Editing a minibinder against PhoP

The starting design is an 84-residue helical minibinder, and the prediction cannot place it on its target with any confidence. That target is PhoP, the alkaline phosphatase synthesis transcriptional regulatory protein of Lacticaseibacillus paracasei subsp. paracasei Lpp123, and the sequence used may cover just one domain.

Target: MTPKEFELLLYMAKRANRILSREQLLNAIWNFDYAGETRIVDVHISHLREKIEQDTKNPQYIRTVRGFGYKFEVAKT

Starting design: MSSSSISAIFRRMIRVGQRIAENSKDPDLRELFERALEAGDYKKALLLLLIILAQHEDDDDDDEDEEIEEIFEMIRKVYRSYLQ

The two are predicted to dock like this:
């Protein structure tokens, strides 16, 4: 797991069950120009899923919220 | 970093992690965390602890506790020192 992948996971876990936009994640982790570059977030999310999800096609923790961004989802009970 | 000071941080992280896991509302995560520790799979144990910590706080609040930040920083140190 790369340093960026780990920092992304940590950031999302600290904000569990909150919807985090690609722009928010890009700014928090990469803090650079957003013109056309949000795909780096998608790539890192894919890499995180490969490392923490049992089935990347059916993710349990790192969820896509279509049209809004990503969420680190955990059961509260 | 050498094993002497990081060993102390590692032991503290394991002790804190076990206490948090005992208070977890998800017994499956608690069991998986303990199994990973018994197997010596500390990379998996750390990832499971992050998930358990995420469950620890059900929160609509923008502010985060300084205590939780300390736990995340301890996990980061151990990950960088032992588990990369």
């Amino acid at each position: 797991m790369t340093p960026k992948e780990f920092e992304l996971l940590l950031y999302m876990a600290k904000r569990a069950n909150r919807i985090l936009s690609r722009e928010q994640l890009l700014n928090a982790i990469w803090n650079f120009d957003y013109a056309g570059e949000t795909r780096i977030v998608d790539v890192h999310i894919s890499h995180l899923r490969e490392k923490i999800e049992q089935d990347t096609k059916n993710p349990q923790y790192i969820r896509t919220v279509r049209g809004f961004g990503y969420k680190f989802e955990v059961a509260k009970t | 970093m050498s094993s002497s000071s990081i060993s102390a941080i590692f032991r503290r992280m394991i002790r804190v992690g076990q206490r948090i896991a005992e208070n977890s509302k998800d017994p499956d995560l608690r069991e998986l965390f303990e199994r990973a520790l018994e197997a010596g799979d500390y990379k998996k144990a750390l990832l499971l602890l992050l998930i358990i910590l995420a469950q620890h706080e059900d929160d609509d609040d923008d502010d985060e506790d300084e205590e939780i930040e300390e736990i995340f920083e301890m996990i980061r140190k151990v990950y960088r020192s032992y588990l990369q």

Every structure and outcome here comes from computational prediction, with nothing measured in an assay. Each candidate makes a pair of edits to the parent sequence, meaning the best design so far, and is compared with it. All edits are in the binder.

The first candidate combines D61G, in a loop, with Y79F, in helix 4, and predicted binding is unchanged. Removing a charge and a hydroxyl leaves the binder without a reliable placement, so there are no contacts to interpret. The starting design remains the parent sequence.

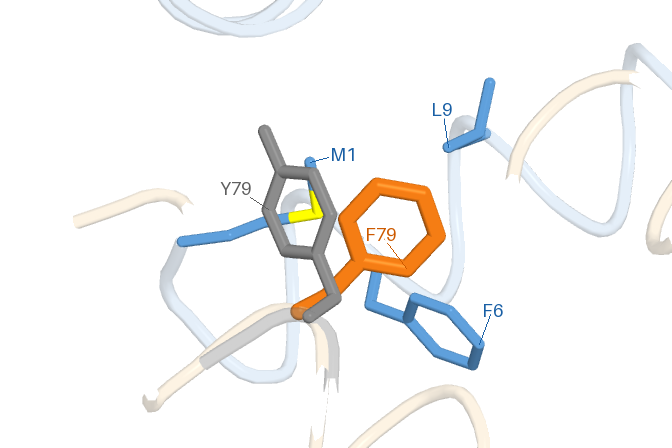
Y79F near target M1, F6 and L9, with the old binder laid onto the new pose; the old side chain is gray, the new one orange and the target's residues blue. Dashes in these pictures mark polar contacts in a single prediction; some don't hold up in repeat predictions, and the text doesn't count them.

With the loop edits D26R and D62T, predicted binding is reduced. Both remove a negative charge, but neither version settles on the target, so the reason is unclear. The edits are dropped.

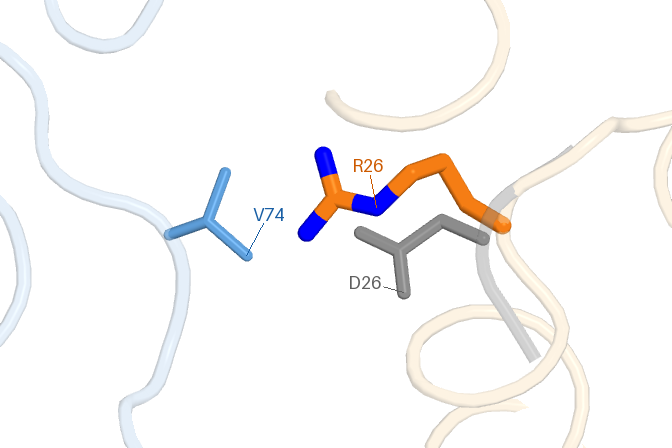
D26R near target V74, with the old binder superimposed on the new pose.

L32R in helix 2 and L47T in helix 3 make a better predicted binder, and a confident pose appears. Binder T47 rests against target L9 and I52, while R32 only grazes target I52, Q54 and Y61. Threonine may fit where leucine was too bulky, though the two edits cannot be separated. This candidate becomes the parent sequence.

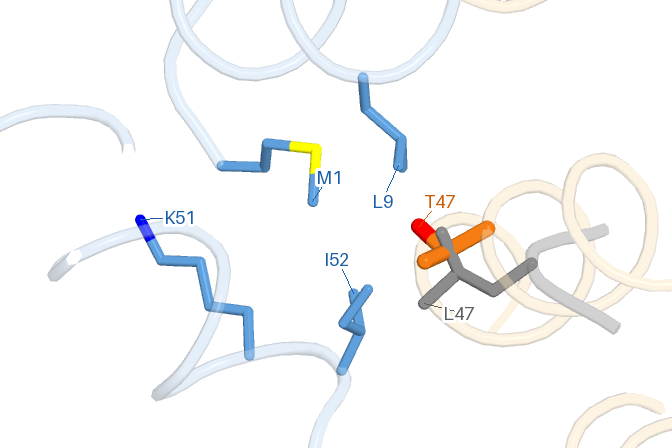
L47T with target M1, L9, K51 and I52.

Next come A54V and H56N, both in helix 3, and predicted binding is sharply reduced. In the parent sequence, binder A54 nestles against target A13, F72 and V74, and its backbone hydrogen-bonds to target K76. Binder H56 just brushes target T77. After the edits, the pose is no longer reliable. Since position 54 is the more closely packed, crowding by the branched valine is a reasonable suspect. Neither edit is kept.

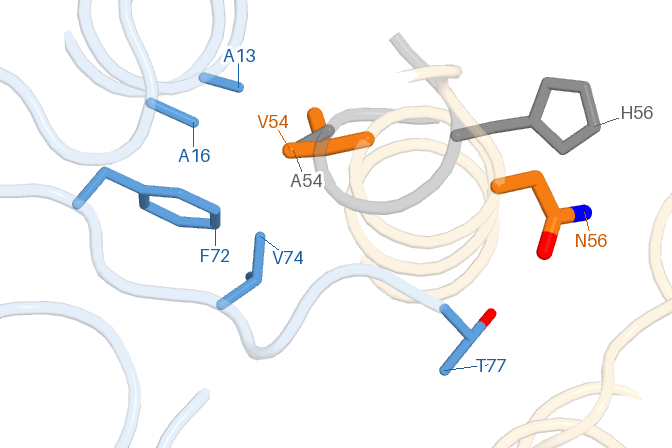
A54V and H56N with target A13, A16, F72, V74 and T77.

Pairing D58V in helix 3 with R76E in helix 4 leaves predicted binding essentially unchanged. Binder D58 had no steady partner, whereas valine lies against target V74 and K76. Binder R76 touched target F6 and L10 and formed a salt bridge with E7, but also sat near the like charge of K14. Glutamate keeps only the L10 contact, and the backbone hydrogen bond from binder A54 goes too. Gains and losses may cancel, and the parent sequence stays.

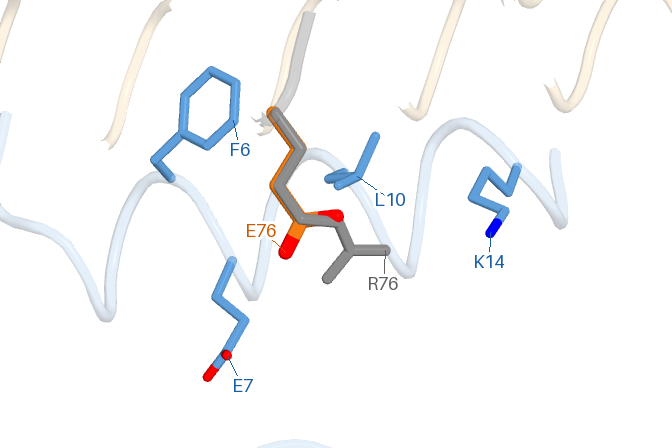
R76E with target F6, E7, L10 and K14.

For E57G in helix 3 together with Y79F, predicted binding again holds level. Binder E57 hardly reached target K76, and glycine hydrogen-bonds to it through the backbone. Binder Y79 lay against target M1 and F6 and hydrogen-bonded to the M1 backbone. Phenylalanine, lacking the hydroxyl, keeps only F6. The hydroxyl is either dispensable or offset by the other edit, and neither change is carried forward.

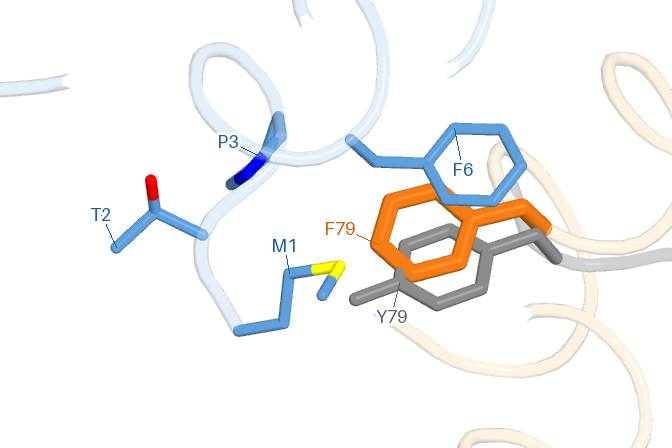
Y79F with target M1, T2, P3 and F6.

The candidate with T47S and I51A is a far poorer predicted binder. Both edits trim helix 3, where T47 met target L9 and I52, and I51 met the rings of target Y61 and F72. The confident pose disappears. Probably too little nonpolar surface remains to seat the helix, although either edit could be mainly responsible. Both are discarded.

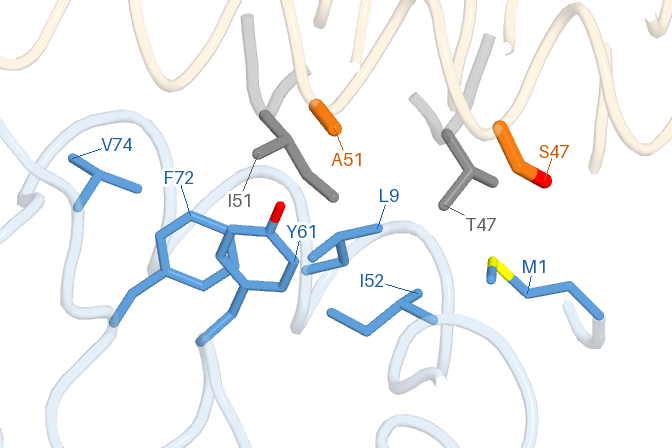
T47S and I51A with target M1, L9, I52, Y61, F72 and V74, the variant laid onto the earlier design's pose.

When E57M is combined with D58V, predicted binding is greatly improved. Where binder E57 only skimmed target K76, methionine lies along target K14, and V58 again fills in against target V74 and K76. Binder D59 now contacts target T77 and hydrogen-bonds to its side chain and backbone, while the A54 backbone bond is lost. Lysine has a long hydrocarbon stem, so nonpolar residues can plausibly do better beside it than acids that find no firm partner. D58V brought no net gain alongside R76E, so the credit belongs to this pair, which enters the parent sequence.

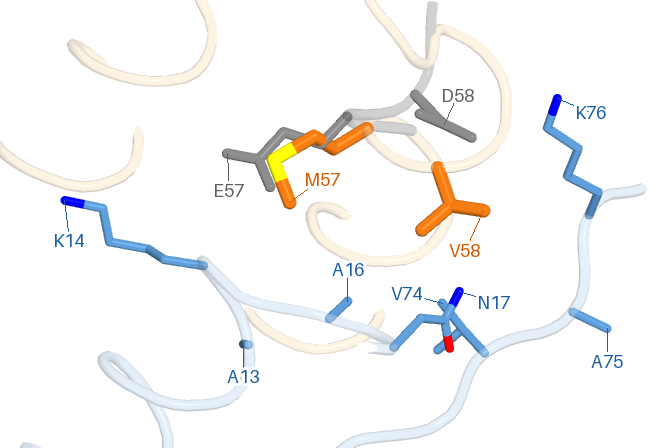
E57M and D58V with target A13, K14, A16, N17, V74, A75 and K76.

L50Y in helix 3 and D61N in the following loop give a much poorer predicted binder. Binder L50 sat in a hydrophobic patch of target F6, L9 and L10, and binder D61 made a salt bridge with target K76. The candidate has no dependable pose. Tyrosine may be too large and polar for the patch, and asparagine lacks the charge for the bridge. The parent sequence stands.

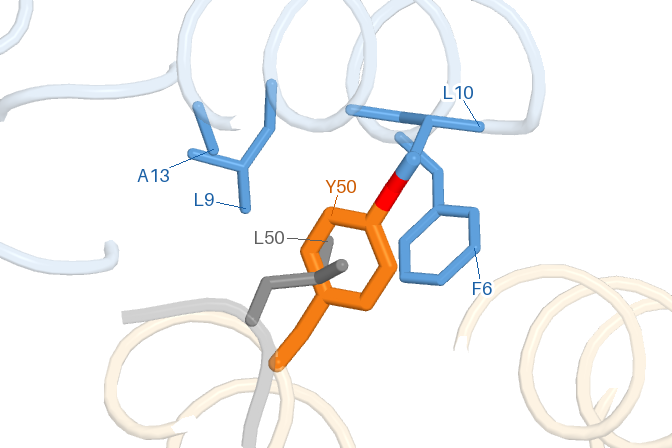
L50Y with target F6, L9, L10 and A13.

Predicted binding is also heavily reduced by Q55A in helix 3 with I75L in helix 4. Binder Q55 hydrogen-bonded to the backbone of target A75, and alanine offers only a contact with target V74. Binder I75 pressed against target F6, which leucine scarcely reaches. Binder L50 loses F6 as well, and R76 moves away from target L10 and K14. New contacts from binder T47 to target I52 and from Y79 to target T2 apparently cannot make up for the lost bond and looser packing. The edits are set aside.

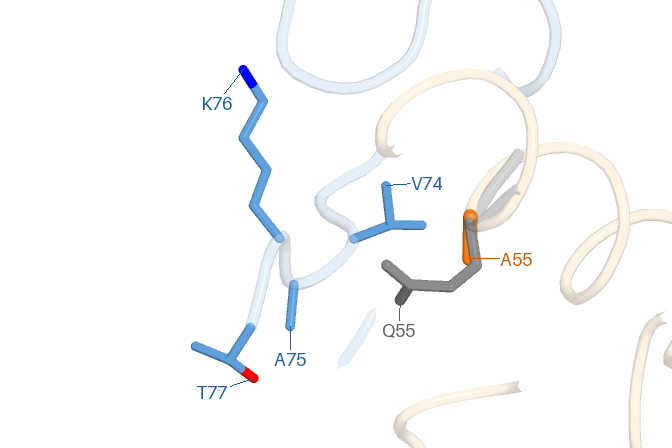
Q55A with target V74, A75, K76 and T77.

A54V returns, now with R80K in helix 4, and predicted binding is reduced. Valine keeps alanine's contacts with target A13 and F72 and adds V74, but binder I51 loses target I52 and F72, and L50 loses F6. Smaller gains appear at binder R32, T47 and Y79. Meanwhile, the salt bridge from binder R80 to target E7 fades to a faint touch with lysine. Both candidates carrying V54 fare worse, which suggests that it displaces the helix, though it is never tested alone. The parent sequence keeps A54 and R80.

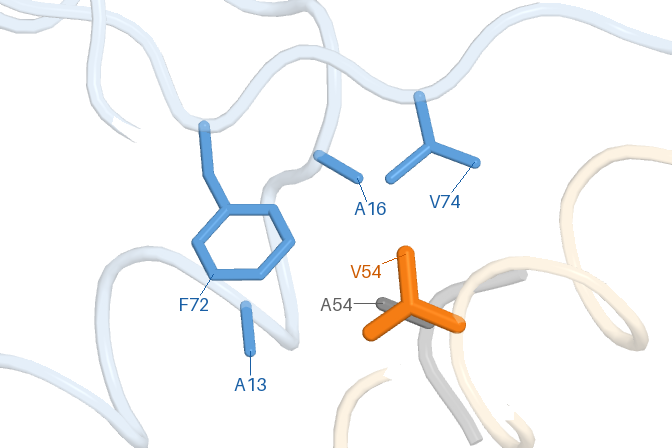
A54V with target A13, A16, F72 and V74.

Q55Y and D59N, both in helix 3, yield about the same predicted binding. Tyrosine gives up glutamine's hydrogen bond but spreads over target Y61, V74 and A75. Asparagine preserves aspartate's bonds to target T77, touches K76 and bonds to the A75 backbone itself. Binder D61 loses its salt bridge with target K76. This looks like an even trade, and the parent sequence is retained.

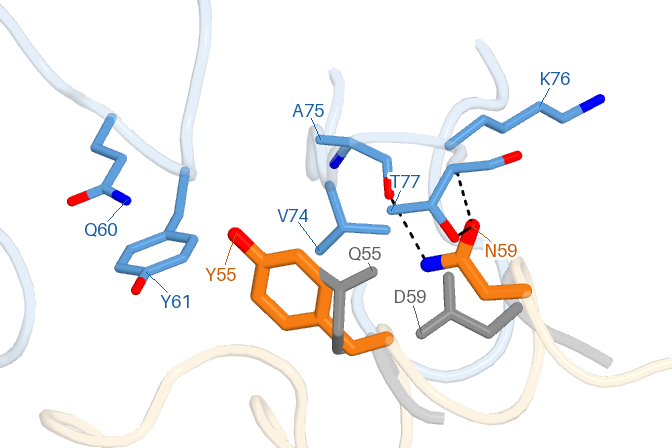
Q55Y and D59N with target Q60, Y61, V74, A75, K76 and T77.

The conservative edits L29I, in helix 2, and I75V produce a poorer predicted binder. Position 29 only grazes target Y61 either way, and binder V75 still meets target F6. Binder R32 even gains a hydrogen bond to the target I52 backbone, and Y79 a contact with target M1. The contacts do not explain the decline, and the edits are dropped.

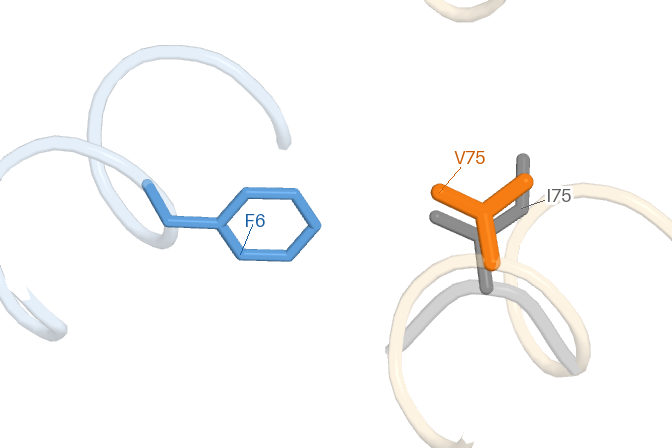
I75V with target F6.

With V58I and, at the binder's C-terminus, Q84S, predicted binding does not really move. Isoleucine keeps valine's contacts with target V74 and K76 and extends to A16, while position 84 hardly touches target P3 in either form. There seems to be room for a larger residue at 58 but little reward, so the parent sequence stays.

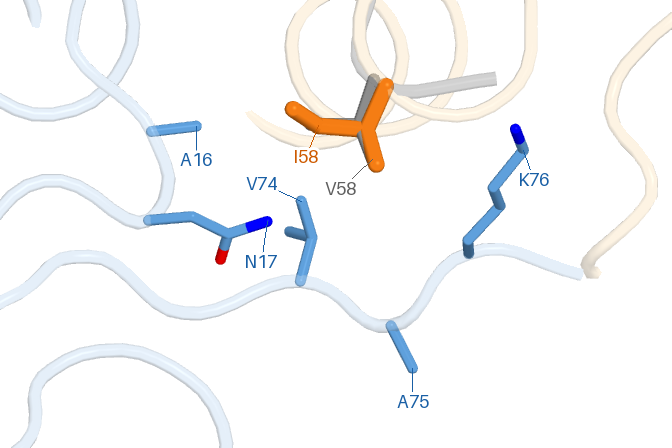
V58I with target A16, N17, V74, A75 and K76.

The candidate carrying the loop edit E64G along with R76G is a better predicted binder. Position 64 has no steady contact before or after. Losing binder R76 removes a salt bridge with target E7 and packing against L10, but also a positive charge near K14, and glycine only brushes target F6 and L10. Binder D63 gains a salt bridge with target R18, while M57 loses target K14 and I75 loses F6. A more flexible loop may help D63 reach its partner. Relieved repulsion may also contribute, although the earlier R76E candidate showed no net gain. Both glycines join the parent sequence.

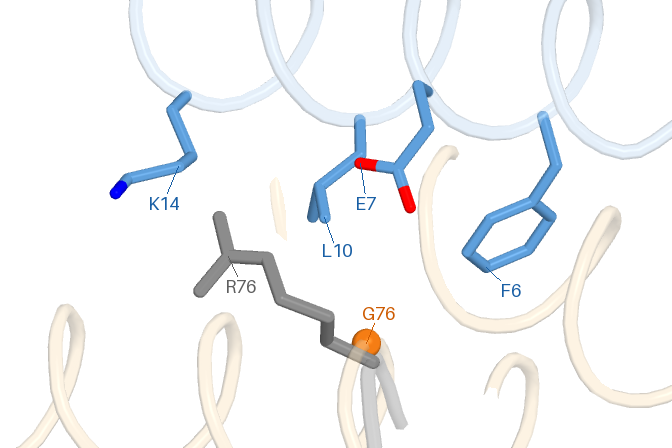
R76G with target F6, E7, L10 and K14.

Under D59E and the helix 4 edit E69D, predicted binding is reduced. Binder D59 hydrogen-bonded to the side chain and backbone of target T77, but glutamate merely skims target A75, K76 and T77. Binder Q55 also loses its bond to the A75 backbone. Position 69 goes from no steady contact to grazing target K14, and binder D28 gains a hydrogen bond to target Q54. Since asparagine kept the T77 bonds, length probably matters more than charge at 59. The edits are not kept.

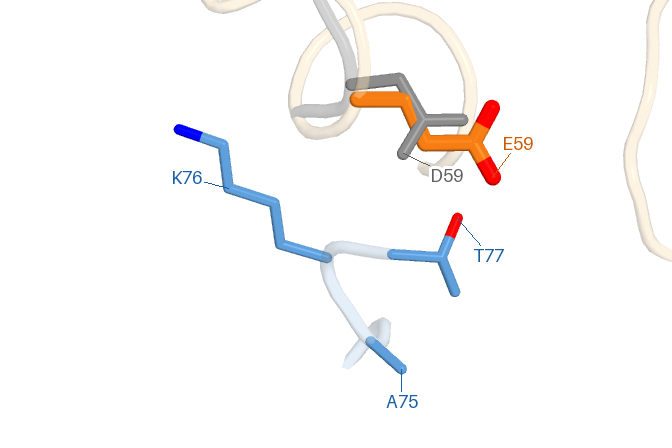
D59E with target A75, K76 and T77.

The best design overall is therefore the one carrying L32R, L47T, E57M, D58V, E64G and R76G. It has a confident modelled interface and is a far better predicted binder than the start.

Final design: MSSSSISAIFRRMIRVGQRIAENSKDPDLRERFERALEAGDYKKALTLLLIILAQHMVDDDDDGDEEIEEIFEMIGKVYRSYLQ

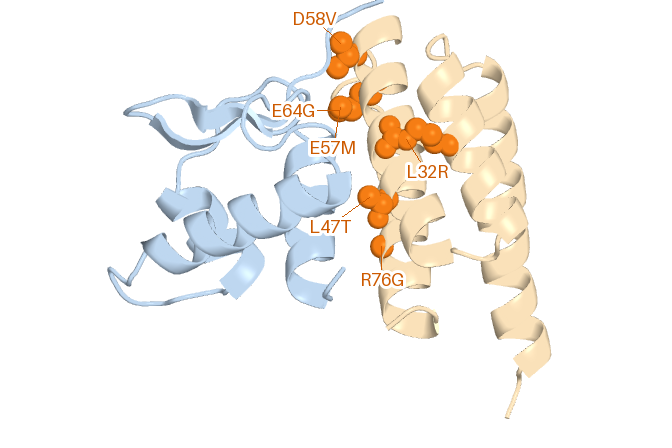
The whole final complex, with the target pale blue, the binder pale orange and the side chains that differ from the start as orange spheres.

Against PhoP, the predictions favor a closely fitted, mostly nonpolar face on binder helix 3. That means threonine at 47 against target M1 and L9, leucine at 50 on F6, L9 and L10, isoleucine at 51 on Y61 and F72, and a small alanine at 54 against A13 and F72. Valine or isoleucine suits 58, beside target V74 and K76. Methionine at 57 arrives with the largest gain, though its own contact does not last. From helix 4, binder F72 covers target L10, A13 and K14, and an aromatic ring at 79 meets F6.

Around that core, the predictions favor polar groups with the right reach: glutamine at 55 for the target A75 backbone, a short aspartate or asparagine at 59 for target T77, aspartates at 61 and 63 for target K76 and R18, and arginine at 80 for target E7. Because the edits come in pairs, the cautions are inferences: avoid adding bulk at binder positions 50 and 54, trimming 47 and 51 together, cutting 55 back to alanine, swapping the isoleucine at 75 for leucine or valine, or lengthening the side chain at 59.